Side-chain replacements in a minibinder against a macro domain-containing protein

Target, a macro domain-containing protein: MIHIVQGDLLKSDCTVIAHQCNCFSTMGAGIAKQIKNMYPQAYEADKSFPYSPEVRLGKLSYAYIPEKPIIIFNLYGQYDYGRSGVKTNYRALYSAMDSMFCILDEYPVPFPIKIGMPYGIGCGLAGGDWNIVYKMIEKLSVKYNRDVYLYKLK

Starting design, a 90-residue minibinder: MENVAVFMMQSKDKKKRIFFVFVVTDETREKLKEFVETGGFDEKIDETLKRLGLKREDFGDPIFFVFPKKYLKEFKERYEALVESIEDIV

Predicted complex (target, then binder):
Amino acid sequence: MIHIVQGDLLKSDCTVIAHQCNCFSTMGAGIAKQIKNMYPQAYEADKSFPYSPEVRLGKLSYAYIPEKPIIIFNLYGQYDYGRSGVKTNYRALYSAMDSMFCILDEYPVPFPIKIGMPYGIGCGLAGGDWNIVYKMIEKLSVKYNRDVYLYKLK
Amino acid sequence: MENVAVFMMQSKDKKKRIFFVFVVTDETREKLKEFVETGGFDEKIDETLKRLGLKREDFGDPIFFVFPKKYLKEFKERYEALVESIEDIV
């Protein structure tokens, strides 16, 4: 089930956070920059993922921080970066999210899972259509029987 | 904090797990990239599976994540995983 929450994702009680990344390891804008500053291990995973930008598209990398606990998924739903045109590749974003749910089901963790994403993921600077992305998240939430919390500022 | 990069592979029947592990530094990051790009990691997978009497077709693709090194023993035990270091190859 999808839950829309007013608040800051990065101040939430989520134990799993996912965000859309470009394939060039910048994490230089939007929530990706905030995640890089707060959870440098997520940027470390992004930098260390040893595949070319073309191969990254549709995949993910993640940082697992047991002491918090938190898992931060870098979802490679867009190839390049910038503020013009549509950068979001819907098939790639769907594939990356599907992989995330698969990992969470196949590799149990010793803490309750609460999955958070930014409301409008893939749709701000990357230019995606929220109607499309929301339906993808809803489909995956049903497919894996997982609650997803979408955090909206304002 | 010192981190490791992990390529985690699981058999399709979910009974076997292999972690390919290396310590992440500015220096080793570039070596890992080269190792993967030249096909060296694919060869390491094949060699490891052959040594264990296992088939590549029985395993899914590697999953990549970063994890604090100090938790590696606990993680290995929780998932009953074989740990293969790739530091001496990269």

The binder's third strand pairs with the target's strand at Tyr62 and Tyr64. To one side, the binder's first helix meets target Glu44, Ser48 and Pro50; to the other, its third helix reaches target Pro66, Pro108 and Pro110. All structures and outcomes here come from computation, with no experimental measurement. Each variant is built on the best design so far, the parent sequence.

Variant 1. Carrying V24K and R78E, the binder is predicted to attach less firmly. Binder Lys24, in a loop, forms a salt bridge with target Glu44, but binder Arg29 loses its own, so the bridge merely changes hands. In the third helix, Glu78 gives up the arginine's packing against target Pro110.

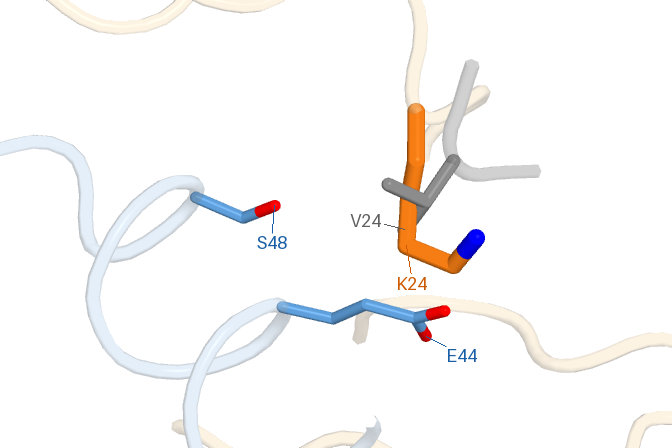
V24K beside target Glu44 and Ser48, with the old side chain gray, the new one orange and target residues blue. Only one of the repeated predictions is pictured each time, with dashes for its possible hydrogen bonds; a bond that most other predictions lack is treated as absent in the text.

Variant 2. With N3L and F65M, predicted engagement improves. On the first strand, Leu3 rests against target Gln41 and Glu44, where asparagine only grazed Gln41. On the third, Met65 spans target Tyr62 and Tyr64, perhaps through its flexibility, whereas phenylalanine reached only Tyr62. Both replacements enter the parent sequence.

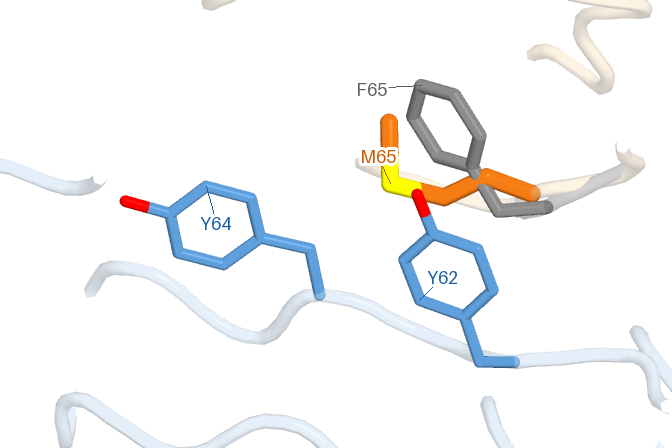
F65M with target Tyr62 and Tyr64.

Variant 3. Together, Q10V and F75V sharply decrease predicted affinity. Val10, on the first strand, trades a hydrogen bond to target Glu106 for packing on Tyr107. Val75, in the third helix, still touches target Tyr64, but binder Met8, Phe19 and Met65 each lose a tyrosine contact, suggesting wider loosening.

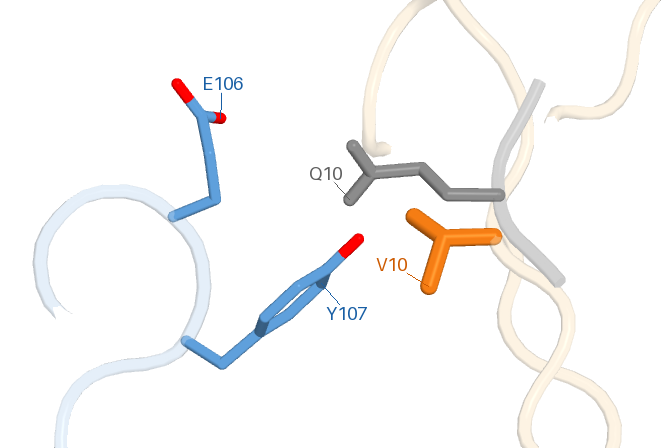
Q10V with target Glu106 and Tyr107.

Variant 4. The modelled effect of Y71R and F75Y, both in the third helix, is a large reduction in binding. Arg71 keeps the contact with target Pro66 but not Glu67. Tyr75 adds a hydrogen bond to target Tyr64, yet binder Phe64 loses its backbone bond to target Tyr62, which may matter more.

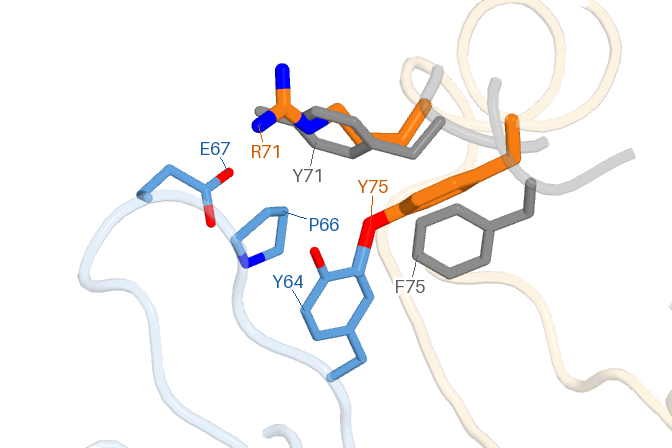
Y71R and F75Y with target Tyr64, Pro66 and Glu67.

Variant 5. With Q10N and V66L, the binder is expected to hold less firmly. Asn10 still hydrogen-bonds to target Glu106 and adds Tyr107, while Leu66 extends from target Ala45 to Glu44. However, binder Val24 leaves Glu44 and binder Phe64 loses its backbone bond, so leucine may crowd the paired strands.

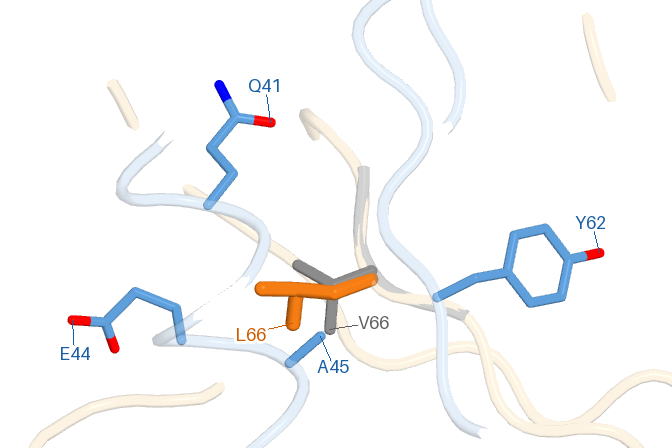
V66L with target Gln41, Glu44, Ala45 and Tyr62.

Variant 6. For I63M with Y79L, computed engagement falls far below the parent sequence. Met63, on the third strand, keeps target Ile103 but loses Tyr107. Leu79, in the third helix, still lies against target Tyr107 and Pro108 but lacks the hydroxyl to hydrogen-bond to their backbone.

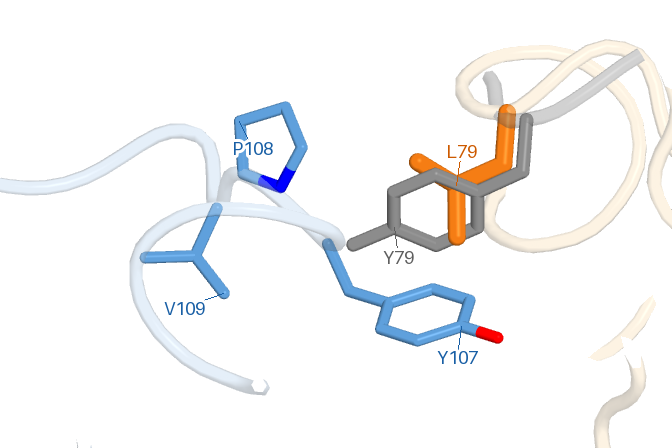
Y79L with target Tyr107, Pro108 and Val109.

Variant 7. The M65W and R78A pair greatly lowers predicted affinity. Trp65 touches the same target tyrosines as methionine, but binder Met8 and Phe19 lose contact with target Tyr62 and Tyr107, possibly displaced by its bulk. Ala78 no longer reaches target Pro110.

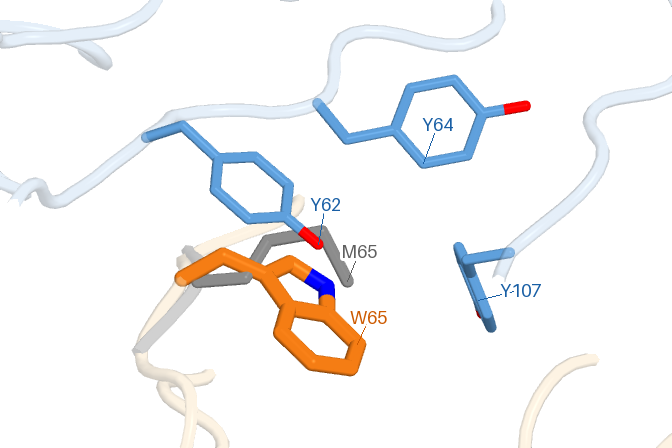
M65W with target Tyr62, Tyr64 and Tyr107.

Variant 8. The predicted effect of M8I and F19M is a reduction in binding. Ile8, on the first strand, retains target Tyr107 but loses Tyr62. Met19, on the second, makes no lasting contact where phenylalanine met Tyr107. The cover over these target rings appears thinner.

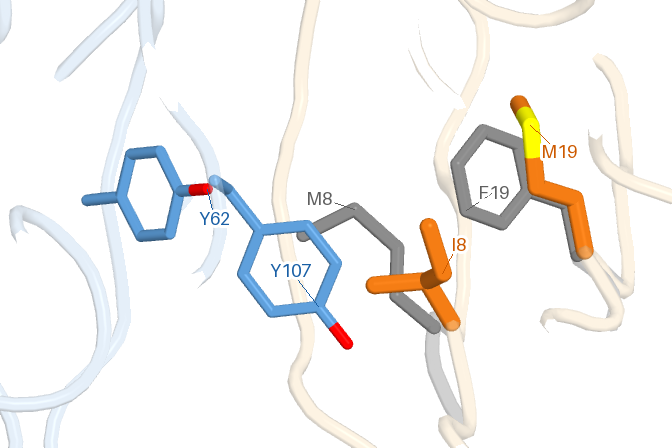
M8I and F19M with target Tyr62 and Tyr107.

Variant 9. Carrying Q10A and R29A, the binder should attach less firmly, according to the prediction. Ala10 cannot hydrogen-bond to target Glu106. Ala29, in the first helix, loses the salt bridge to target Glu44 and the hydrogen bond to Ser48. Removing a positive charge near target Lys47 apparently does not compensate.

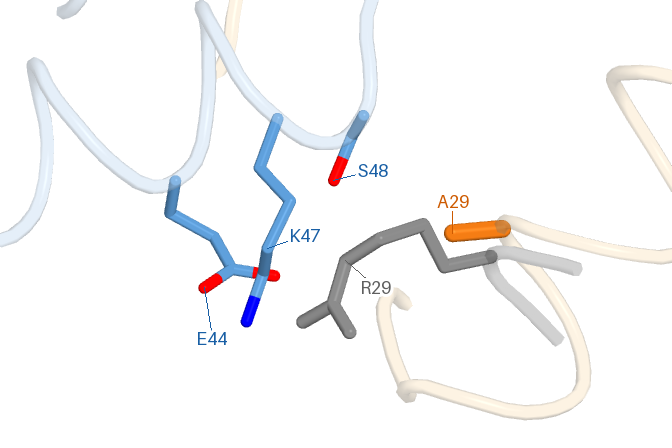
R29A with target Glu44, Lys47 and Ser48.

Variant 10. With F7L and M8D on the first strand, modelled engagement is much reduced. Leu7 keeps target Pro50 but loses Tyr51. Asp8 leaves target Tyr62 and only brushes Tyr107; a short, charged side chain is probably a poor partner for these rings.

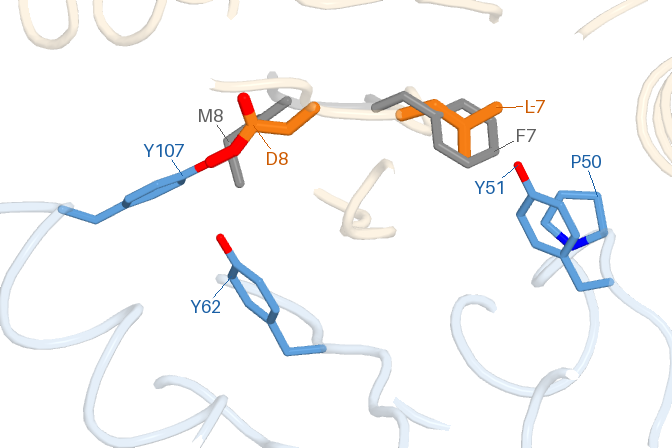
F7L and M8D with target Pro50, Tyr51, Tyr62 and Tyr107.

Variant 11. Combining M65W and V66Y cuts predicted affinity severely. The complex cannot be modelled reliably, so there are no trustworthy contacts to explain this. Adjacent large rings may simply overfill the space along the paired strands.

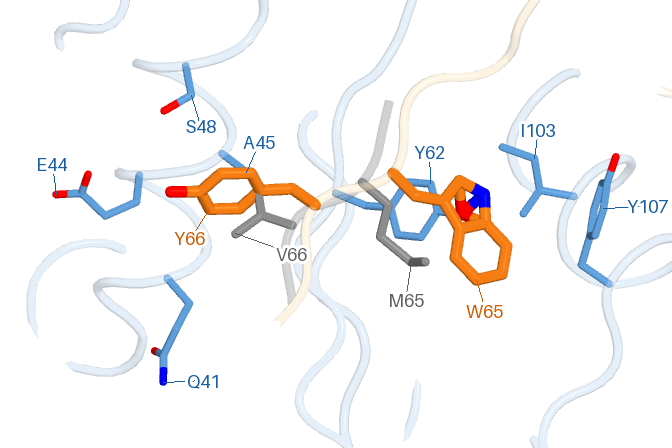
V66Y and M65W with target Glu44, Ala45, Tyr62 and Tyr107.

Variant 12. The computed effect of I63M and F64E is a large reduction in binding. Met63 again leaves target Tyr107, this time touching Leu60. Binder Glu64 hydrogen-bonds to the backbone of target Phe49, but gives up the ring's packing on Ala45, Ser48 and Pro50 and the backbone bond to Tyr62. This largely nonpolar pocket seems ill suited to a charge.

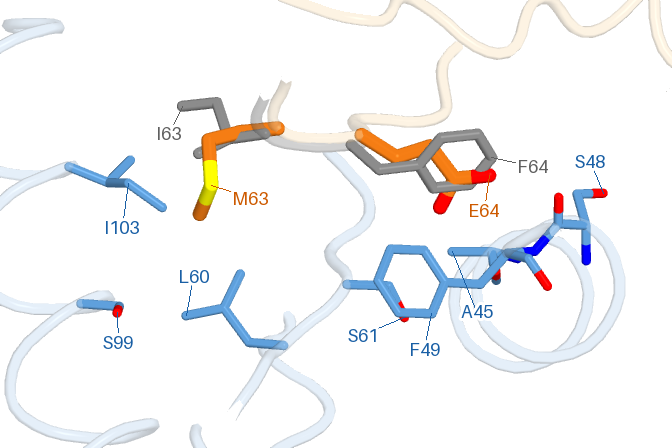
F64E and I63M with target Ala45, Ser48, Phe49, Leu60 and Ile103.

Variant 13. Carrying F64Y and F75V, the binder is predicted to attach more firmly. Binder Tyr64 fills the same pocket and adds hydrogen bonds to the side chain and backbone of target Ser48. Val75 still touches target Tyr64, to which binder Arg78 now hydrogen-bonds. F75V also appeared in variant 3, so its value is uncertain, and the new hydroxyl is the likelier benefit. Both join the parent sequence.

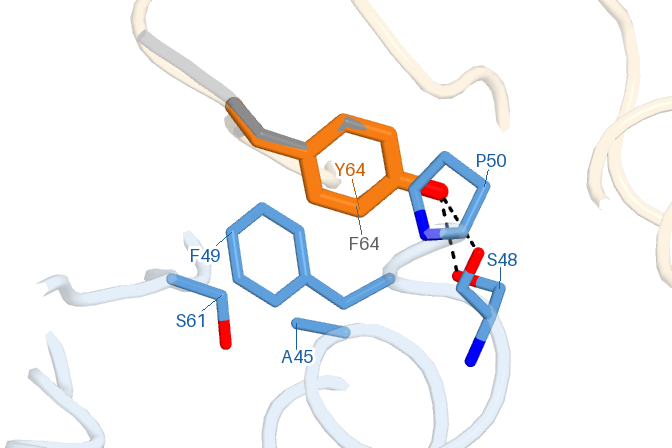
F64Y with target Ala45, Ser48, Phe49 and Pro50.

Variant 14. With V66L and Y79S, predicted engagement drops steeply. Leu66 again reaches target Glu44, and this time binder Leu3 loses its hold there. Ser79 has a hydroxyl but seems too short, forfeiting tyrosine's packing and its hydrogen bonds to the backbone of target Tyr107 and Pro108.

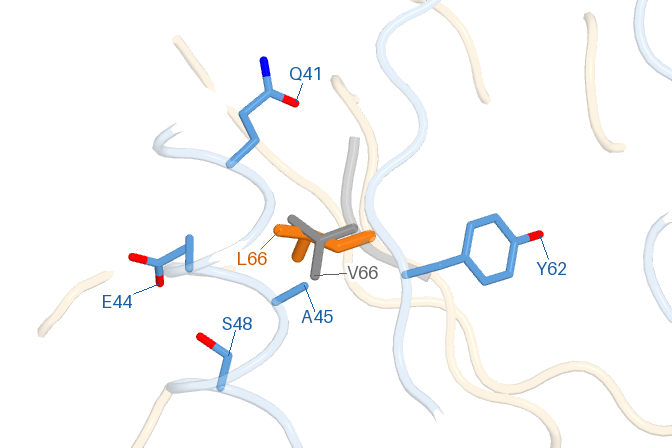
V66L with target Gln41, Glu44, Ala45 and Tyr62.

Variant 15. The L3I and I63P pair leaves predicted affinity about unchanged. Ile3 only skims target Gln41 and Glu44, and Pro63 keeps target Ile103 but loses Tyr62. New contacts from binder Met8 and Gln10 to target Tyr107 may offset this. The parent sequence stays as it is.

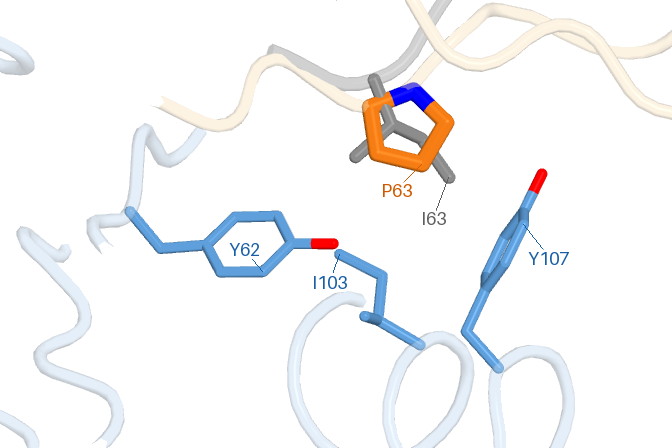
I63P with target Tyr62, Ile103 and Tyr107.

Variant 16. The predicted effect of F67V and P68E, late in the third strand, is an improvement in binding. Binder Val67 keeps the contact with target Tyr64, while Glu68, replacing a marginal proline, sits near the like charge of target Glu67. Binder Met1 and Val66 gain contacts with target Pro40 and Glu44 respectively, but the local contacts do not explain the result. Both replacements are kept.

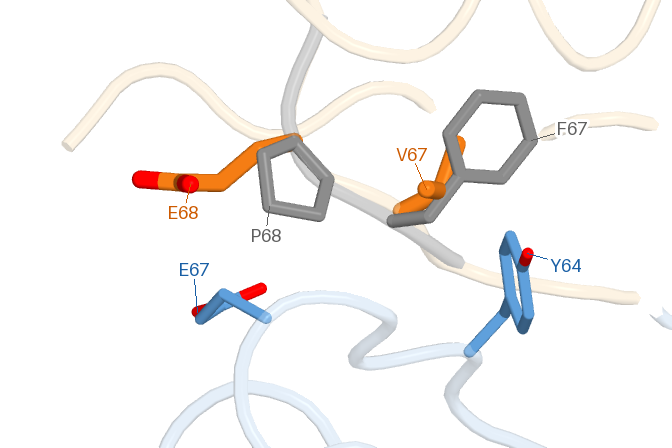
P68E and F67V with target Tyr64 and Glu67.

The best design overall carries N3L, F64Y, F65M, F67V, P68E and F75V. It is predicted to bind far better than the start, through a confidently modelled interface.

Final design: MELVAVFMMQSKDKKKRIFFVFVVTDETREKLKEFVETGGFDEKIDETLKRLGLKREDFGDPIYMVVEKKYLKEVKERYEALVESIEDIV

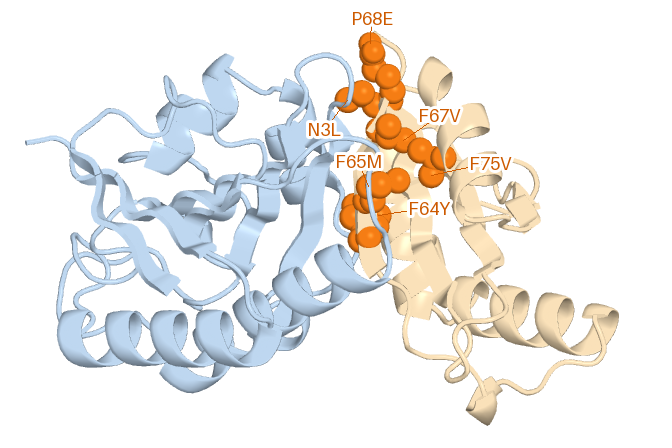
The final complex, with the target pale blue, the binder pale orange and side chains that differ from the start as orange spheres.

Because replacements came in pairs, individual preferences remain inferences. The predictions favor a binder strand paired with target Tyr62 and Tyr64. Along it, they favor tyrosine at binder position 64, filling the pocket beside target Ser48, methionine at 65 and a compact valine at 66. Binder Met8 and Phe19 cover target Tyr62 and Tyr107, while Tyr79 supplies the length and hydroxyl to reach the target's loop backbone. Around the edge, the preferred binder residues are Gln10 for target Glu106, Arg29 for Glu44 and Arg78 for Tyr64 and Pro110.

The predictions disfavor acidic side chains at binder positions 8 and 64, extra bulk at 65 and 66, methionine at 63 and shorter side chains at 78 and 79. Be wary, too, of a new contact that comes at the expense of a neighbor's or of the strand pairing.